A helical minibinder for phosphoenolpyruvate synthase regulatory protein

The site on phosphoenolpyruvate synthase regulatory protein, from Pseudomonadota, posed a problem of mixed chemistry. Its helices and loops presented leucines, valines and tyrosines alongside arginines and other polar groups. Covering such a surface sheds water from nonpolar side chains, which is favorable, but can also strip it from charges, which is costly unless they find partners.

Target sequence: MEKELNTEAVAAEQGHHSIGNTKRYDARMEAVNFSLNHDDGVSDKNLQEADVILMGVSRSGKTPTCLYLALQYGIRAANYPLIPDDLESTDLPRMVKPYKDKLFGLTIQPERLQAIRQERRPNSAYARIDTCRSEVADAQSMFRRHGIPFANTTDKSVEELAVHILQACKLKRRF

Starting binder, 63 residues: MTEEEIIDKIEENTDDAVMVAGYMREAAGGDPEGMAIYSRTYGLLLEHIAILRVQLAEVRARQ

Structure prediction before any mutation:
């Protein structure tokens, strides 16, 4: 009932009969705000409050997947980007170790990753195929070493990824 | 944030907004509950992009 203003949506007009709709709306929007605010940086509080933590290298599909889980399932999904420093070893990054049971990895074909990165930053080290291959391999080694479930995003829709995540992490719709 | 980090976030929020606009088009066929969520989310993404564009201009001005 809050948003204002253009809460002229038909459902908002239905008053007390929409109490359940208001609770569903609030739960979904809380998850959406969680997803969008987590992009401002990684913090232990956000990881603690998350229902799931998606790990992956830059452009592996974490952000839209987090938002989809929030929009369609009301799930608070944290985005943990694996940066080159994290990938220097196959140990889990210190910040995520306490939350191992919440982790889900996203991997991607290195050639598809390179194409995406080249479009944004042409001729950068970030977009070199050897960089993409190394990052994907190191991230996948980390997932396998620690028994972290993961899925390849190359040929999967966000809807398909969400199903895998829900099953692997034993999550349910939260509204 | 660095200039590159701000640009990355703008691009991510833009891609998300395109995705959400697609859900809004689907919801227009008779999902008012979904439409309420998607339209609010779309507005938040546009607000984030606007804030990020101001931050980008500020970073570029300092260089």

All structures here were modeled, and every effect on binding is a prediction drawn from them, not a measurement. Each round mutated the working design, the best binder up to that point, and was compared with it. Mutations always refer to the binder.

1. E33Q+H48N lowered the predicted affinity. Both positions lay in the binder's second helix. E33 had formed a salt bridge with target R24, whereas the neutral glutamine only grazed that area. N48 left target L36, against which the histidine had rested, and hydrogen-bonded to target H38. The new bond apparently did not repay the losses, though neither mutation could be blamed alone. The starting binder remained the working design.

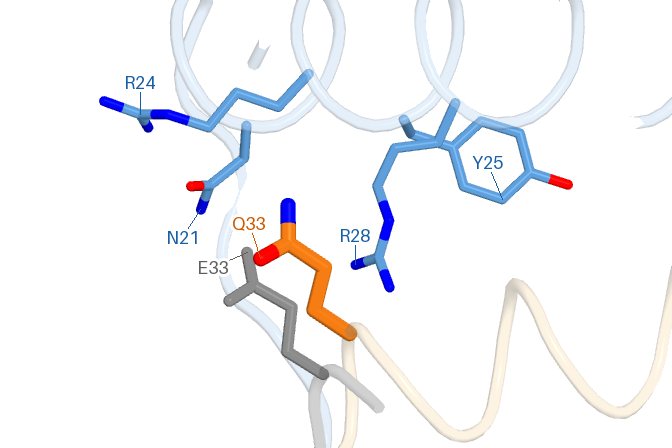
E33Q near target N21, R24, Y25 and R28, with the old side chain in gray, the new one in orange and target residues in blue. In every panel, a dashed line is a polar contact in that particular model; some don't hold up in repeat predictions, and the text doesn't count them.

2. E12S+Y38N was strongly disfavored by the calculation and was dropped. No reliable binding arrangement emerged. E12, in the first helix, had only skirted target R59 and T63, but Y38, in the second, had lain against target L71 and hydrogen-bonded to Q72. Asparagine is much shorter and more polar than tyrosine, so lost cover for the leucine was a plausible cause, although E12S may have contributed.

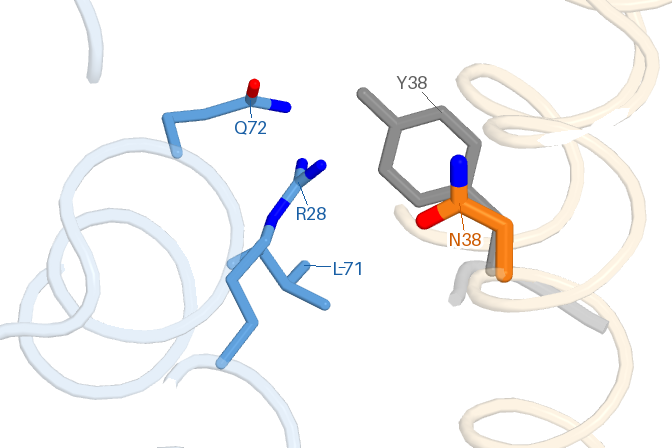
Y38N beside target R28, L71 and Q72, with the variant superimposed on the earlier design's pose.

3. With Y23M+Y38I, predicted affinity was much lower, and the pair was discarded. In the first helix, M23 kept the tyrosine's contacts with target Y68 and L71 and also reached Q72. I38, however, scarcely met L71 and could not hydrogen-bond to Q72. Binder H48 also lost target L36, and binder E26 came near the like-charged target E159. Nonpolar character alone seemed insufficient to replace the two aromatic rings.

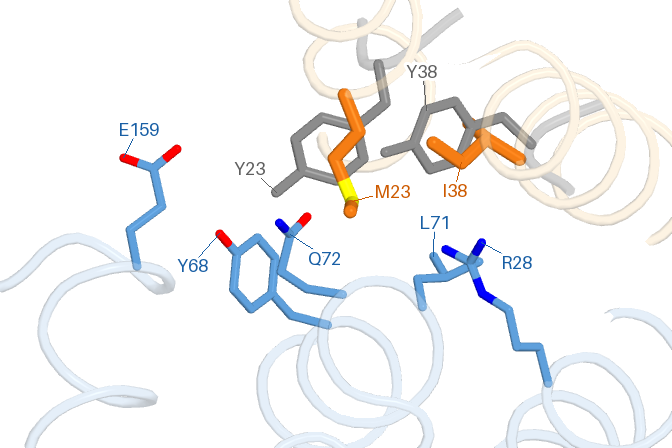
Y23M and Y38I among target R28, Y68, L71, Q72 and E159.

4. I37V raised the predicted affinity and became part of the working design. Valine, one methylene smaller, occupied the same second-helix position against target Y25, R28 and M29, while binder E33 gained contact with target N21. Since its own partners were unchanged, the contacts did not fully explain the gain. The smaller branched side chain may have let the helix seat more comfortably.

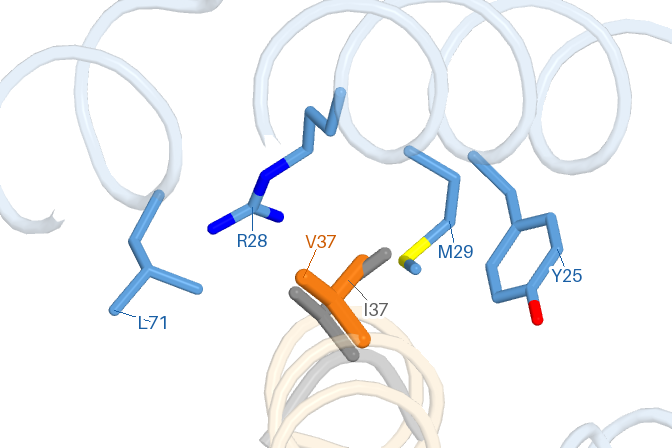
I37V with target Y25, R28, M29 and L71.

5. The calculation heavily disfavored K9Y, which was not kept. K9 lay in the first helix at the margin of the interface, brushing target H38 and D39, and the tyrosine merely brushed H38. Binder E12 even gained a hydrogen bond to target T63. These contacts did not account for so large a penalty, though removing a positive charge near the target's D39 and D40 might have mattered.

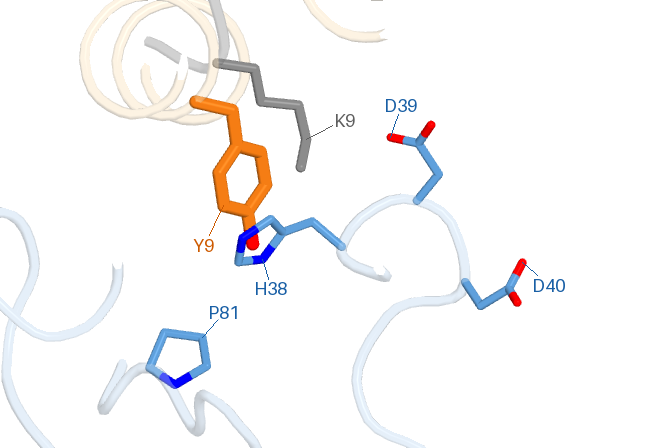
K9Y near target H38, D39, D40 and P81.

6. E11R+V37S gave a far lower predicted affinity and was set aside. The model could not place this binder with confidence. E11, in the first helix, had made salt bridges with target R59 and R120, so an arginine there would face its own charge. Serine at 37 offered a small hydroxyl where valine had covered target Y25 and M29. Either mutation could have been responsible.

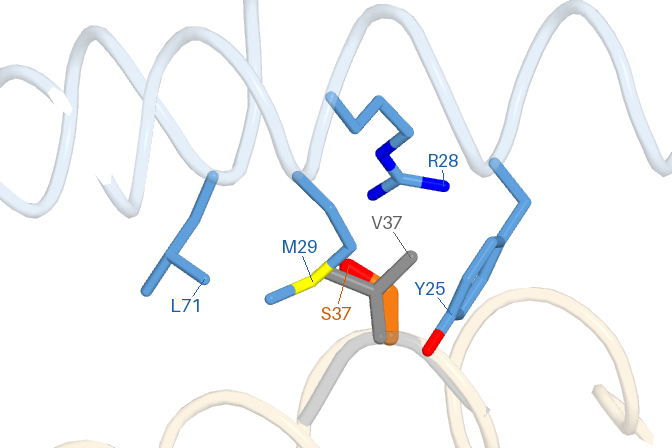
V37S with target Y25, R28, M29 and L71, the variant being overlaid on the earlier design's pose.

7. D8Q+V37W was likewise sharply disfavored by the calculation, leaving the working design as it was. Again no dependable pose was found. Glutamine removed the first-helix charge that had paired with target R59 and R121. Tryptophan put a large double ring where valine had been preferred even to isoleucine. Crowding against target Y25, R28 and M29 seemed likely, but this round could not separate the two effects.

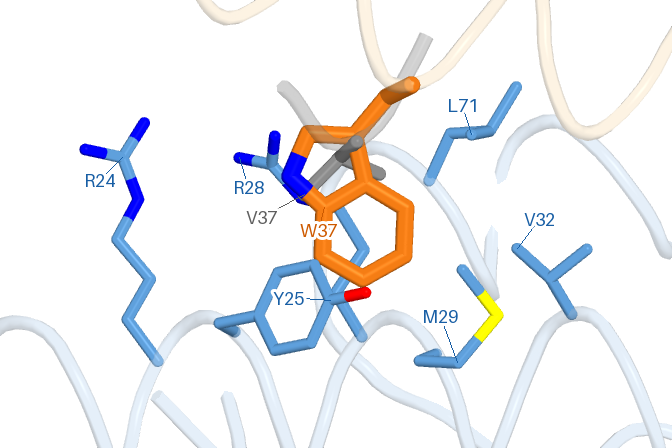
V37W amid target R24, Y25, R28, M29, V32 and L71.

8. For Y23I+E33S the predicted affinity was lower, and neither mutation was retained. I23 still met target Y68 but no longer reached L71. S33 gave up both the salt bridge to target R24 and the contact with N21. Binder M19 picked up target Y68 and V158, apparently without compensating. As in round 1, losing the acid at 33 accompanied a setback, again alongside a second mutation.

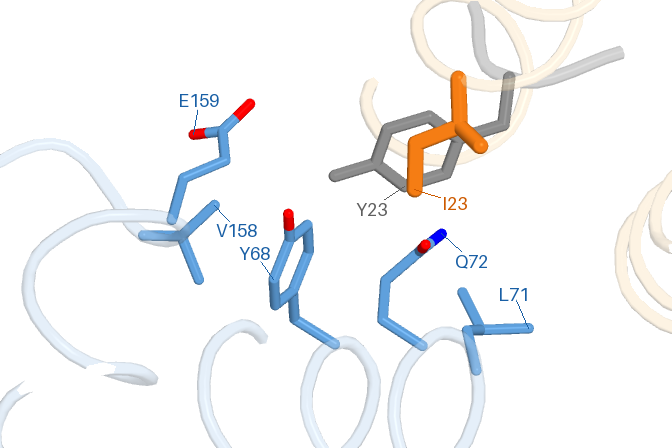
Y23I with target Y68, L71, Q72, V158 and E159.

9. D8N+M19R brought a steep fall in predicted affinity and was rejected. The binder adopted a different pose. M19, in the first helix, had lain over target P64 and L67, whereas R19 formed a salt bridge with target D39 and a hydrogen bond to the L36 backbone. N8 had no persistent partner. A charged group probably suited the proline and leucine patch poorly, and the new polar bonds did not redeem the rearranged complex.

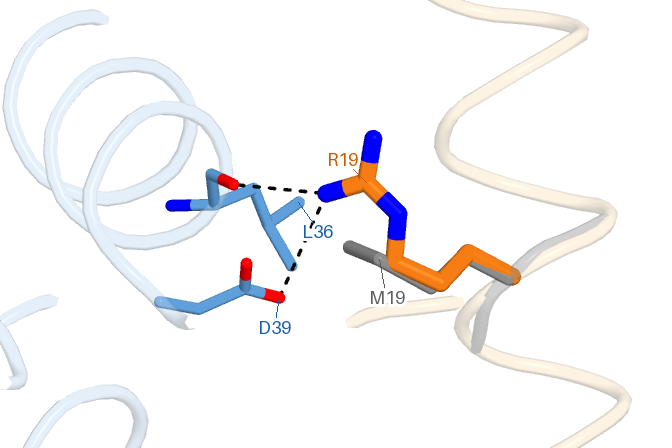
M19R near target L36 and D39, with the old binder superimposed on the new pose.

10. D16L+H48R was favored by the calculation, and both mutations joined the working design. In the first helix, D16 had held a carboxylate against target L67; leucine covered T63, P64 and L67 with a better-matched nonpolar surface. H48 had by then no steady partner, whereas the longer arginine lay along target L36 and hydrogen-bonded to its backbone. Binder E12 also engaged target T63 and binder T41 reached target L67, although binder D8 lost its bridge to target R59. Both mutations made chemical sense, but their shares of the gain were unknown.

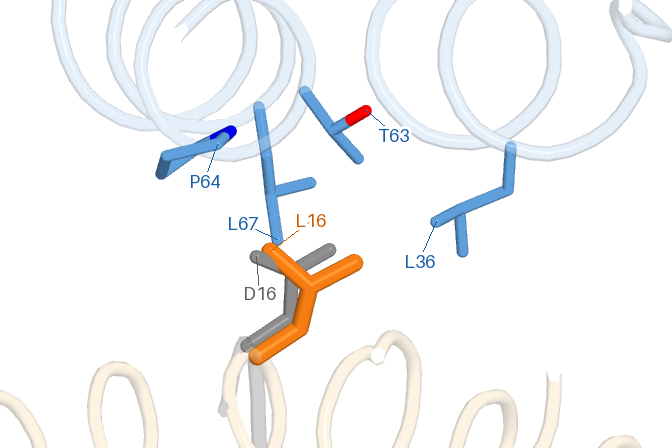
D16L with target L36, T63, P64 and L67.

11. Predicted affinity dropped with E4D+Y38R, so the pair was not adopted. D4, near the start of the first helix, touched target R121 more than the glutamate had. R38 preserved a hydrogen bond to target Q72 but abandoned L71 and brought its positive charge close to target R28. Binder Y23 also left L71, bonding to target E159 instead. Charge repulsion and an uncovered leucine were the likely costs.

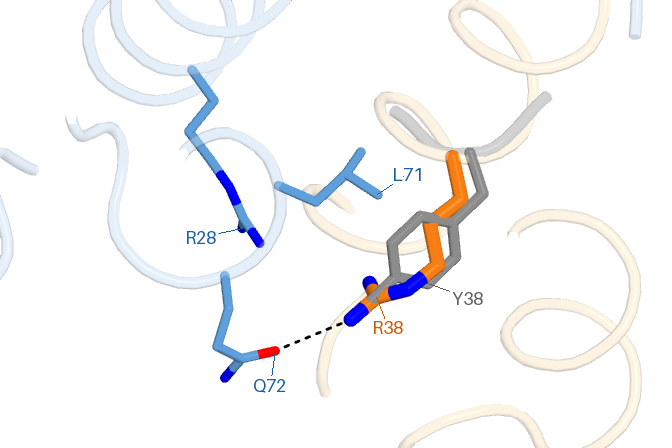
Y38R beside target R28, L71 and Q72.

12. E4D+Y38F left the predicted affinity about the same, and the working design stood. D4, like E4, made only glancing contact with target R121. F38 stayed against target L71 while losing Q72. Because this round shared E4D with round 11, the comparison pointed to arginine as the liability there. It also suggested that the ring at 38 mattered more than its hydroxyl.

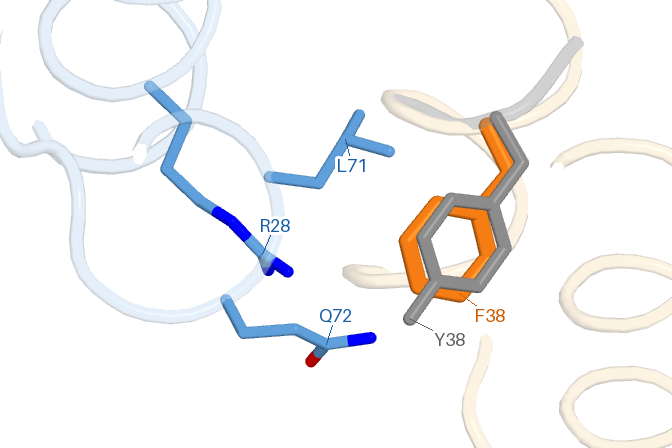
Y38F beside target R28, L71 and Q72.

13. D8N, made alone, was essentially neutral in the calculation and was not carried forward. The salt bridge to target R121 became a hydrogen bond, and binder E11 formed its own bridge to R121, while binder E12 lost target T63. The neighboring acid apparently covered for the missing charge. This made M19R the more likely cause of the loss in round 9.

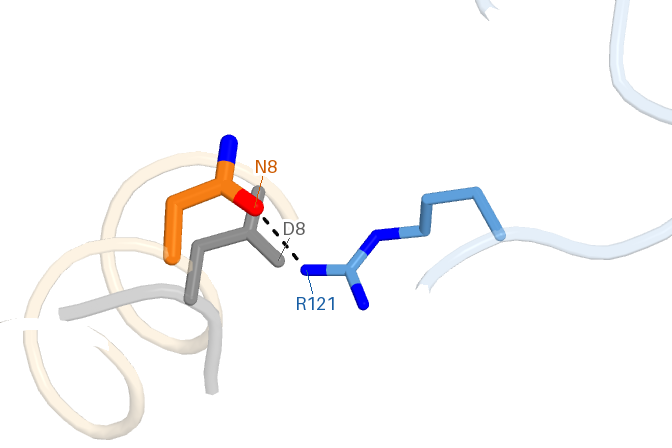
D8N next to target R121.

14. D8S also produced no appreciable change in predicted affinity, and aspartate was kept. Serine hydrogen-bonded to target R121, and binder E11 again supplied the salt bridge. Position 8 thus seemed not to require a charge, which shifted suspicion in round 7 toward the tryptophan, although D8Q was never tested alone.

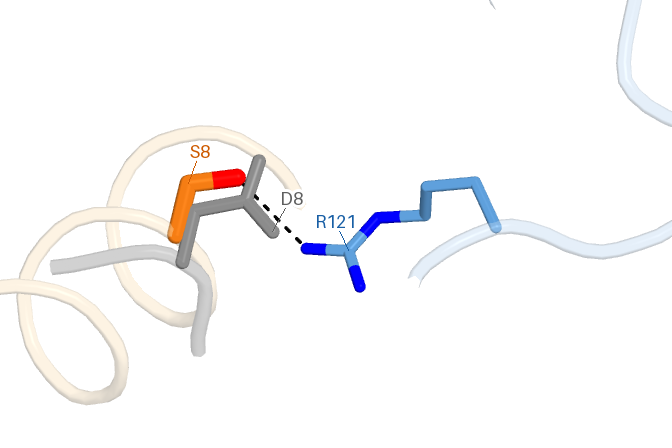
D8S next to target R121.

15. The calculation disfavored L16I+E33Q, and the working design was unchanged. Isoleucine, which branches closer to the backbone than leucine, kept target T63 and L67 but missed P64. Q33 exchanged the salt bridge with target R24 for a hydrogen bond to N21. Binder K9 gained a bond to the target's D39 backbone. Poorer shape at 16, lost charge at 33, or both could explain the decline.

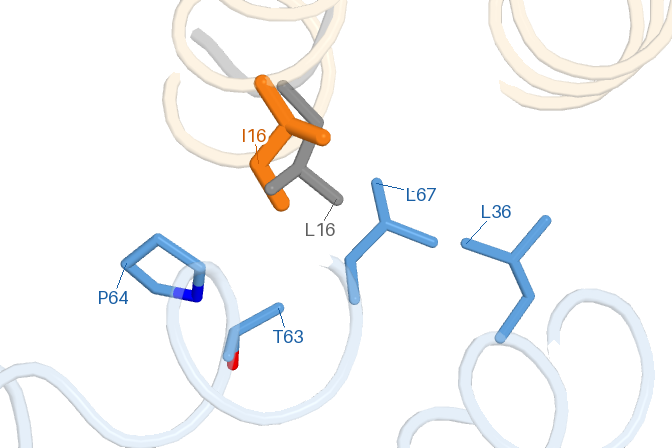
L16I with target L36, T63, P64 and L67.

16. D15E+R48Y yielded a much lower predicted affinity and was not kept. The binder took up another pose. D15, in the first helix, had paired with target R120, but E15 found no lasting partner despite having the same charge. Y48 left target L36 to lie against Y25 and M29 and hydrogen-bond to D26. Losing anchors on both helices may have allowed the shift, though neither mutation was isolated.

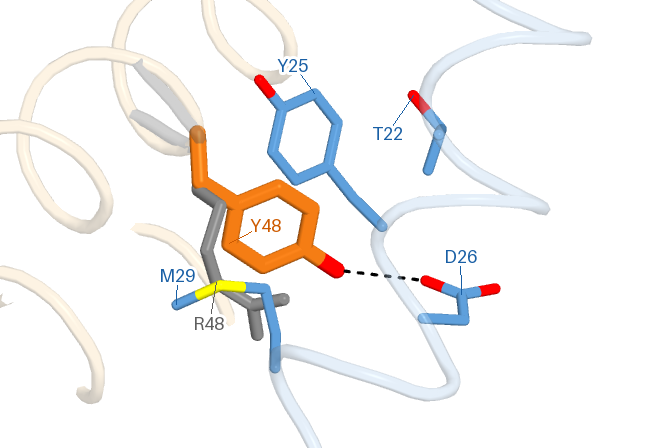
R48Y near target T22, Y25, D26 and M29, with the old binder overlaid on the new pose.

The best design was the one reached in round 10, carrying I37V+D16L+H48R. Its predicted affinity was far higher than that of the starting binder, and its interface was modeled with confidence.

Final binder: MTEEEIIDKIEENTDLAVMVAGYMREAAGGDPEGMAVYSRTYGLLLERIAILRVQLAEVRARQ

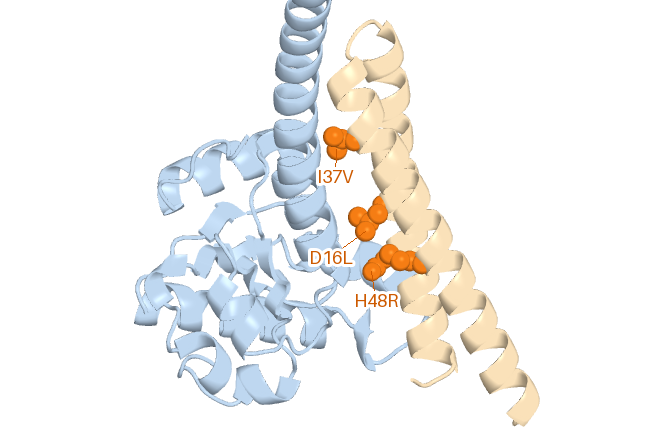
The whole final complex, with the target in pale blue, the binder in pale orange and side chains that differ from the start as orange spheres.

The predictions favored a nonpolar center of closely matched shapes. On the binder's first helix, L16 and M19 covered target P64 and L67, and Y23 met target Y68 and L71. On the second, a compact valine at 37 fitted against target Y25, R28 and M29, and an aromatic ring at 38, tyrosine or phenylalanine, covered target L71. Binder T41, L44 and L45, never varied, continued this surface over target V32 and L36.

Around that center, the favored design placed binder E11 and D15 against target R120, E33 against target R24, and R48 at the backbone of target L36. Binder position 8 tolerated asparagine or serine in place of aspartate. The calculations argued against tyrosine in place of K9 and against arginine at 19 or 38. On the weaker evidence of paired mutations, they also discouraged reversing the charge at 11, removing it at 33, putting a bulky or polar residue at 37, and giving up the rings at 23 and 38.